# Nanobody variants against an HPr domain-containing protein

The starting design is a nanobody (VHH) that sits on a largely helical face of an HPr domain-containing protein from Leptotrichiaceae.

Target sequence: MVSKSLTFNGPQGMHARPAGALVKKAKEFESKIELVYNGNSFNAKAITKLLSAGIKSGAEITVTADGPDEEKALESVSEFISNIVD

Starting nanobody: QWQLVESGGGLVQAGGSLRLSCTASGFPRRIAVMGWYRQTAGNEREWVAFITSGGETVYADSVKGRFTISRDNAKNTVYLQMNSLKPEDTAVYYCAAQLERVGDSSYDDADYWGQGTPVTVSS

Backbone model:
């Protein structure tokens, strides 16, 4: 399992548009991918979990990846999240 | 006791339309997001469309532009308008809901599910 901490900068938080895009990106990988926020883990492949997580702009989150492609998954998903602008 | 009551499924020709509805009642907390998954035989359930309590909508790529989700807040009901239906849309459609997190509570990771409504799109 690998992890990386980053700041979520989506200006309106983890709302429907960035959440849908994140699910699509995360599903490219076989590894289990989670976002850790305020002590809770949220499955990044589950749209309902992301929409209900309450992740706000400026939130400190940790991305975790655990599986056969975990390092590629962590790098790709973390970069994707860092580039969210909507 | 909580309920998710679905309706509107059935058999339709390719290119046709159906409208699904799902009414929620008896939940212990507010519903944060509500919508549909679908499942074909031998496959995992896949998400289709969801709408948040604030009215934001999200669609799977396979249904964007063809399906529209909406809600009636007064009735705790969501609707899925399915247009331009294709044979690959054939599935059992499950209404699903996730409750709002309260700030001092542990996260509840279970989705709530309806019984499912079959949709068959013939070619």
């Amino acid at each position: 399992m690998v992890s990386k901490s980053l700041t979520f900068n989506g200006p309106q938080g983890m709302h429907a548009r960035p959440a849908g895009a994140l699910v699509k990106k995360a599903k490219e990988f076989e590894s289990k991918i989670e976002l850790v926020y305020n002590g809770n883990s949220f499955n990044a492949k589950a749209i309902t979990k992301l929409l209900s997580a309450g992740i706000k702009s400026g939130a400190e989150i940790t991305v975790t990846a655990d599986g056969p492609d975990e390092e590629k998954a962590l790098e790709s998903v973390s970069e994707f999240i860092s580039n969210i602008v909507d | 006791q909580w309920q998710l009551v679905e309706s509107g499924g059935g058999l339709v020709q390719a290119g046709g339309s159906l409208r699904l509805s799902c009414t929620a009642s008896g939940f212990p907390r507010r519903i944060a997001v509500m919508g549909w998954y679908r499942q074909t035989a031998g496959n995992e359930r896949e998400w289709v469309a969801f709408i948040t309590s604030g009215g934001e909508t999200v669609y799977a790529d396979s249904v964007k532009g063809r399906f529209t989700i909406s809600r009636d807040n007064a009735k705790n009901t969501v609707y899925l308008q399915m247009n331009s239906l294709k044979p690959e849309d054939t599935a059992v459609y499950y209404c699903a809901a996730q409750l709002e997190r309260v700030g001092d509570s542990s996260y509840d990771d279970a989705d709530y599910w309806g019984q499912g409504t079959p949709v068959t799109v013939s070619s």

Numbering runs sequentially along each chain, without an antibody scheme. The binder's A32, V33, W47, F50, T52 and V58 cover a target helix bearing I47, T48, L51 and S52. Binder E56 meets target H15 and A16, binder D61 pairs with target K24, and CDR3 gathers around target K49.

All structures and binding outcomes here come from computation, not measurement. Each variant is compared with the parent sequence, the best design up to that point.

## 1. T52F

Is T52F a good or a bad idea for binding?

Prediction: A bad idea; modelled binding drops. In CDR2, T52 rests against target L51. With phenylalanine, the complex cannot be placed reliably, so its contacts are unknown. The ring may be too large for this space.

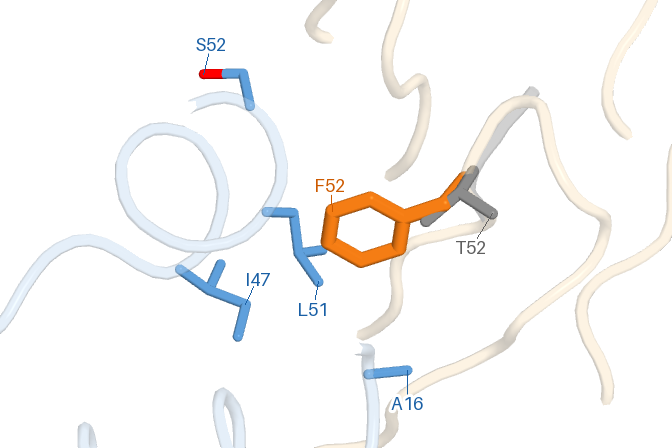
T52F laid onto the parent's pose, with the old side chain gray, the new one orange, and target A16, I47, L51 and S52 blue. Each close-up shows one of several predicted models, with close polar atoms joined by dashes; only those that persist from model to model count as bonds in the text.

## 2. V33T

After V33T, does the nanobody bind more or less avidly?

Prediction: Far less avidly, as computed. V33 in CDR1 lies against target T48, and the variant has no dependable pose. Threonine is about the size of valine, so the likely cost is putting a hydroxyl where nonpolar packing is preferred.

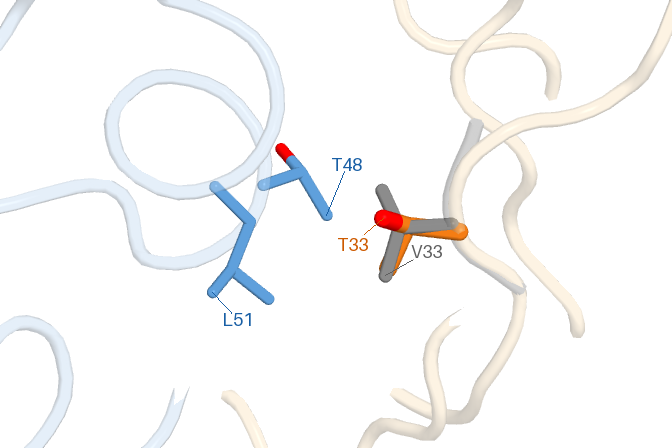
V33T beside target T48 and L51.

## 3. Q98R

Might Q98R make this a weaker binder?

Prediction: Not weaker, just about equivalent in the model. Q98 in CDR3 contacts target T48 and K49, hydrogen-bonding to the lysine. Arginine also reaches S52, but replaces that bond with a positive charge close to K49. The pose shifts, and binder D111 trades its K49 salt bridge for contact with T48. Gains and losses may cancel, and Q98 stays.

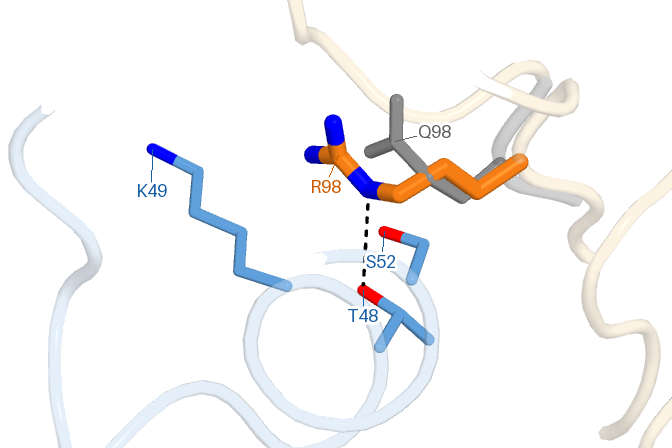
Q98R with target T48, K49 and S52.

## 4. D111L

Is the D111L variant going to bind worse?

Prediction: No, it is expected to bind about equally. This CDR3 position gives up its salt bridge to target K49 and leans on T48 instead. Binder D109 takes over the pairing with K49, which may explain the tolerance. The parent sequence is unchanged.

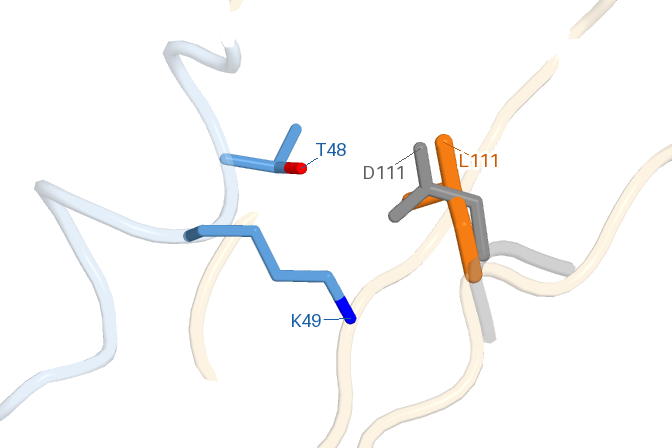
D111L near target T48 and K49.

## 5. R101G

R101G: good or bad for binding?

Prediction: Good; predicted affinity rises. R101 in CDR3 lies against target F42, whereas glycine makes a backbone-to-backbone hydrogen bond with target S52. Its flexibility plausibly lets the loop approach the helix more closely. R101G joins the parent sequence.

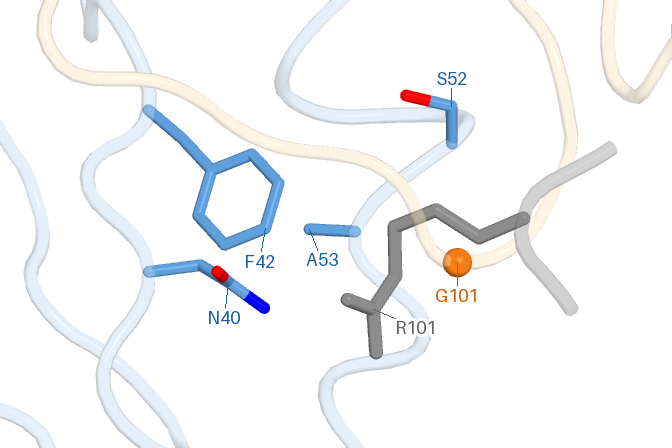
R101G among target N40, F42, S52 and A53.

## 6. Y107S

With Y107S, is the target held more or less tightly?

Prediction: Apparently neither; computed binding looks unchanged. In the current parent, Y107 of CDR3 covers target strand residues K32, E34 and N43, hydrogen-bonding to N43 and the I33 backbone. Serine offers only a backbone bond to N43, and binder D108 loses its own. The contacts do not explain why this costs so little. Y107 stays.

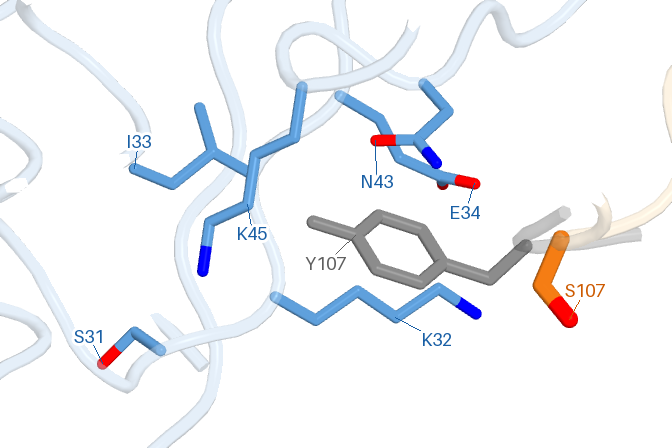
Y107S facing target K32, I33, E34 and N43.

## 7. E56Y

Would E56Y weaken the binder?

Prediction: Yes, it is predicted to be weaker. E56 in CDR2 fits against target H15 and A16, hydrogen-bonding to the histidine and the alanine backbone. Tyrosine only grazes A16, suggesting that its rigid ring cannot put a polar group where glutamate does.

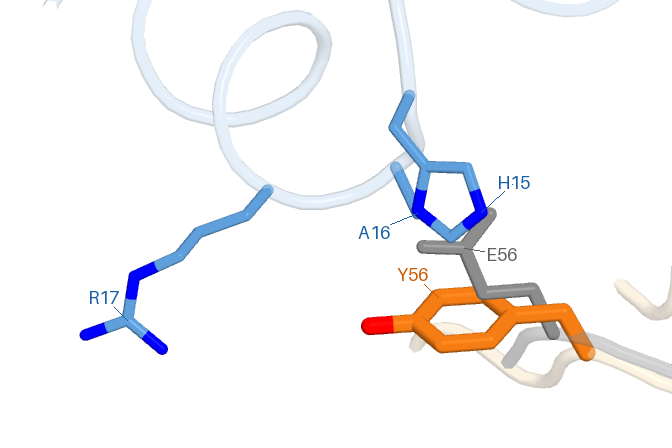
E56Y beside target H15, A16 and R17.

## 8. Y107E/D108Y

Will the Y107E/D108Y variant bind worse?

Prediction: Yes, far worse in the model. The packing and hydrogen bonds of Y107 dwindle to a faint contact with target N43. Position 108 loses its backbone bond to N43 and merely brushes target K49. Repulsion between the new glutamate and target E34 could contribute, but neither CDR3 substitution can be blamed alone.

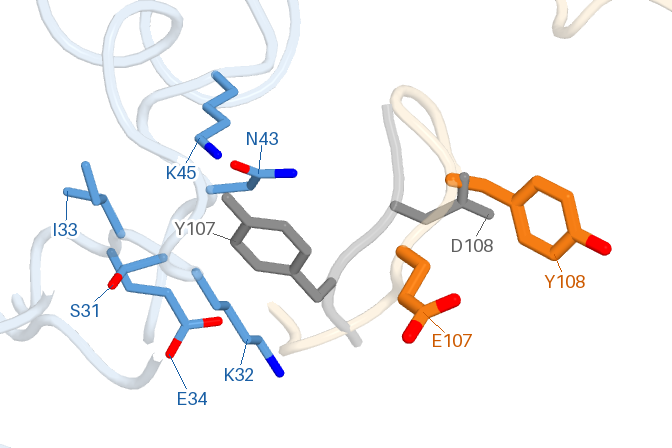
Y107E/D108Y with target K32, I33, E34, N43 and K45.

## 9. A110D

Is A110D a good move or a bad one?

Prediction: A bad one; computed binding drops sharply. A110 in CDR3 sits against target T48, while aspartate only skims K49. Binder D111 gains a hydrogen bond to T48, but Q98 leaves that residue, and G101 and Y107 lose their bonds to the target backbone at S52 and I33. A charge in this snug spot appears to unsettle the loop.

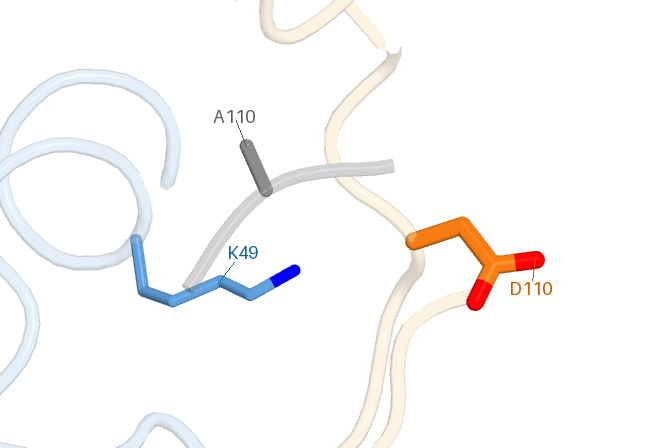
A110D near target K49, with the parent binder laid onto the new pose.

## 10. E56Q

After E56Q, is binding more or less avid?

Prediction: Neither, it seems; modelled binding holds steady. Glutamine loses target H15 but keeps the hydrogen bond to the A16 backbone, and binder D108 gains a backbone bond to target K49. Set beside E56Y, this suggests that the A16 bond matters more than negative charge. E56 stays.

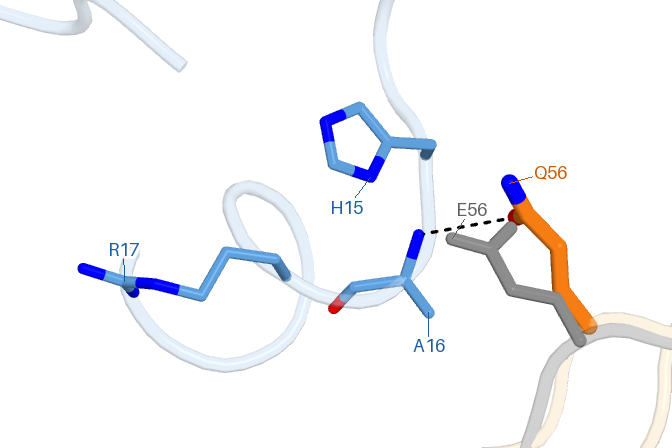
E56Q beside target H15, A16 and R17.

## 11. D104P

Does D104P make the nanobody a weaker binder?

Prediction: Not weaker; it is predicted to be stronger, in fact. D104 in CDR3 forms a salt bridge with target K49. Proline makes no lasting contact, and binder G101 loses its bond to target S52. The contacts do not account for the gain, though proline may stiffen the loop in a useful shape. D104P is carried forward.

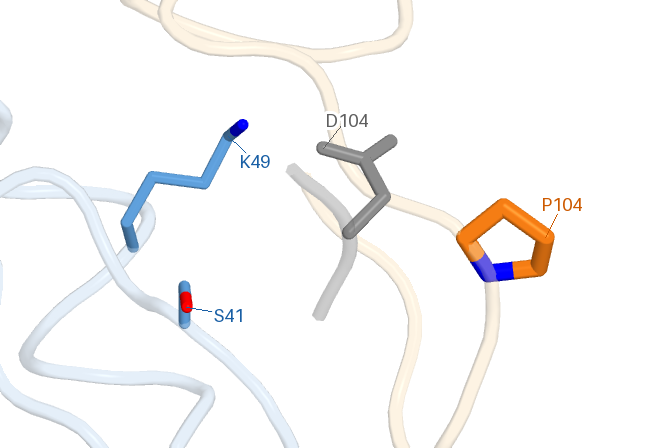
D104P near target S41 and K49.

## 12. P28T

Is the P28T variant going to bind less well?

Prediction: No, about equally, as modelled. Neither proline nor threonine at this CDR1 position touches the target consistently, which fits the neutral result. The parent sequence keeps P28.

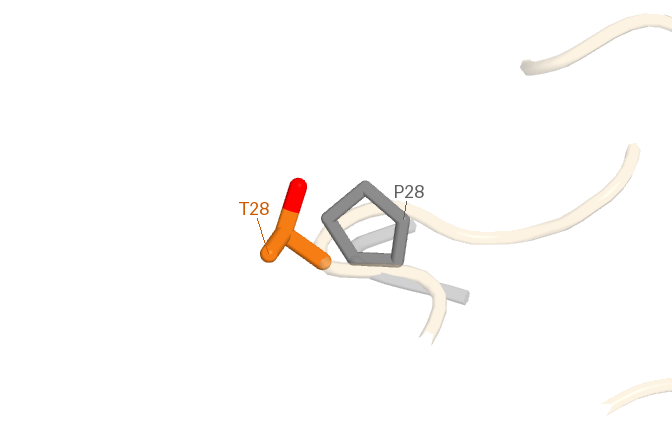
P28T, with no target residue close enough to be drawn.

## 13. S106A

S106A: good idea or bad idea?

Prediction: Bad idea; expected binding falls. The backbone of S106 in CDR3 hydrogen-bonds to target K49. Alanine instead meets target S41 and bonds backbone to backbone with N43. Binder S105 picks up K49, but Y107 loses its bonds to target I33 and N43. Serine may help hold the loop in register.

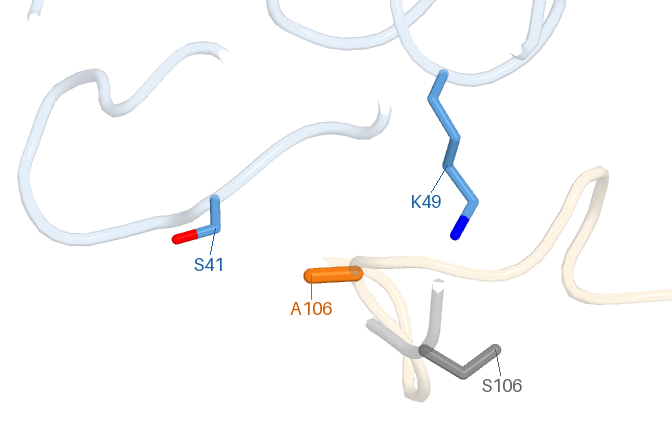
S106A with target S41 and K49.

## 14. S105L/Y107H

After S105L/Y107H, does the nanobody bind more or less avidly?

Prediction: More avidly, as computed. S105 lightly touches target S41 and K49, and leucine finds no stable partner. Histidine preserves tyrosine's packing on target K32, E34 and N43. It gives up the I33 bond, but hydrogen-bonds to E34 and, through side chain and backbone, to N43. Binder P104 now reaches target N40 and F42, and framework Y37 meets target T48.

A compact polar ring may suit these polar strands, although the contributions of the substitutions cannot be separated. Both enter the parent sequence.

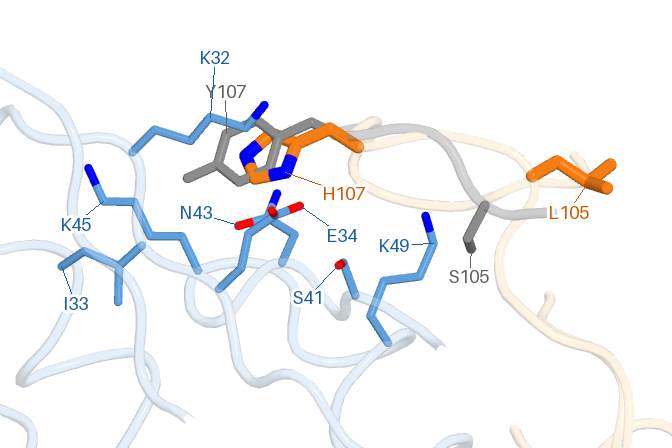
S105L/Y107H with target K32, E34, S41, N43 and K49.

## 15. S106W

Might S106W give a weaker binder?

Prediction: Yes, a much weaker one is expected. The backbone bond to target K49 disappears, and tryptophan forms no persistent contact. Binder P104 also comes away from target N40, F42 and K49. As with alanine, replacing serine seems to rearrange the loop, here probably aggravated by bulk.

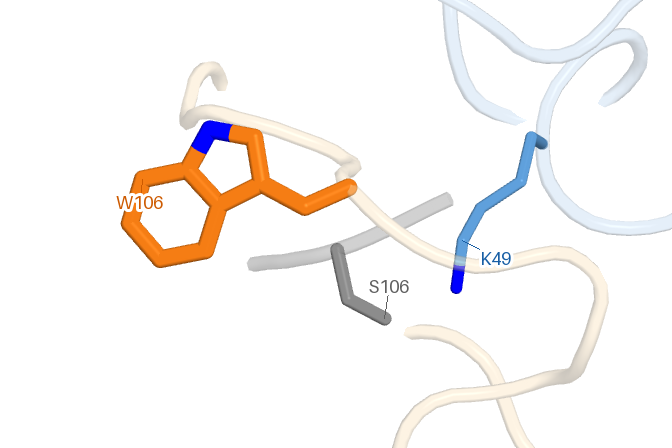
S106W near target K49.

## 16. E56L/H107N

Will the E56L/H107N variant bind worse?

Prediction: Yes, predicted binding is far worse. Leucine cannot supply glutamate's hydrogen bonds and only grazes target H15. Asparagine retains just glancing contact with target K32, E34, N43 and K49. Binder V58 gains contact with target A16, but CDR2 and CDR3 lose polar anchors together, so the damage cannot be assigned to either alone.

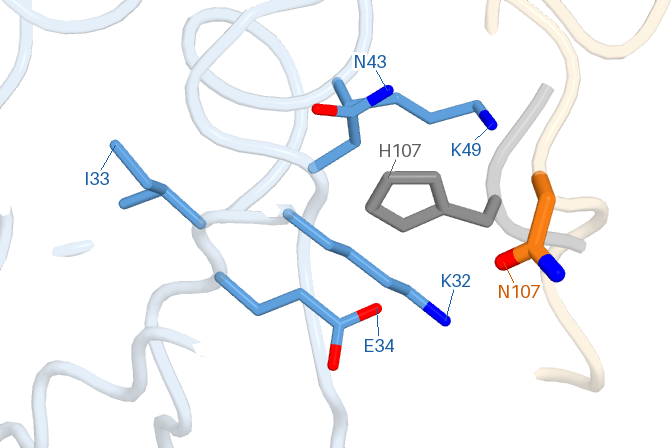
H107N with target K32, I33, E34, N43 and K49.

## Which design ranks highest?

The best design carries R101G/D104P/S105L/Y107H, all in CDR3. It ranks far above the start, and its interface is predicted with confidence.

Final nanobody: QWQLVESGGGLVQAGGSLRLSCTASGFPRRIAVMGWYRQTAGNEREWVAFITSGGETVYADSVKGRFTISRDNAKNTVYLQMNSLKPEDTAVYYCAAQLEGVGPLSHDDADYWGQGTPVTVSS

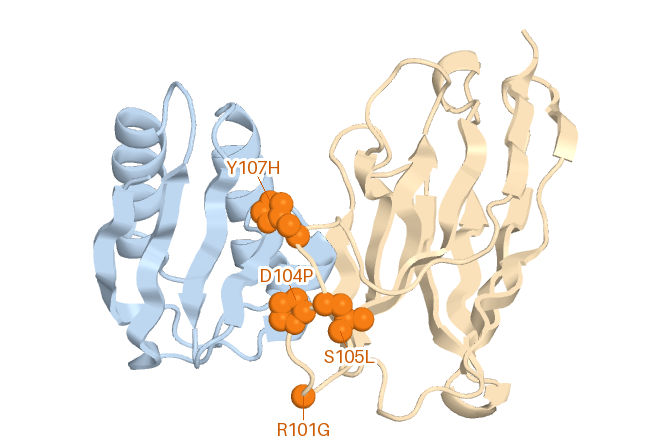
The whole final complex, with the target pale blue, the binder pale orange and the side chains that differ from the start as orange spheres.

## What does this target want from a binder?

The predictions favor close, mostly nonpolar packing over target I47, T48 and L51, supplied by binder V33, Y37, W47, F50, T52, V58 and A110. Near target A16, they favor a flexible hydrogen-bonding side chain at binder position 56, either glutamate or glutamine.

In CDR3, loop shape appears to matter more than any single salt bridge. The favored loop has glycine at 101, proline at 104, serine at 106, and histidine at 107 facing the target strands, the last tested together with leucine at 105. It surrounds target K49 with backbone hydrogen bonds and an aspartate.

The predictions disfavor a hydroxyl at binder position 33, a large ring at 52 or 56, a negative charge at 110, and alanine or tryptophan at 106. They also argue against the pairs Y107E/D108Y and E56L/H107N, which remove hydrogen bonds without replacing them.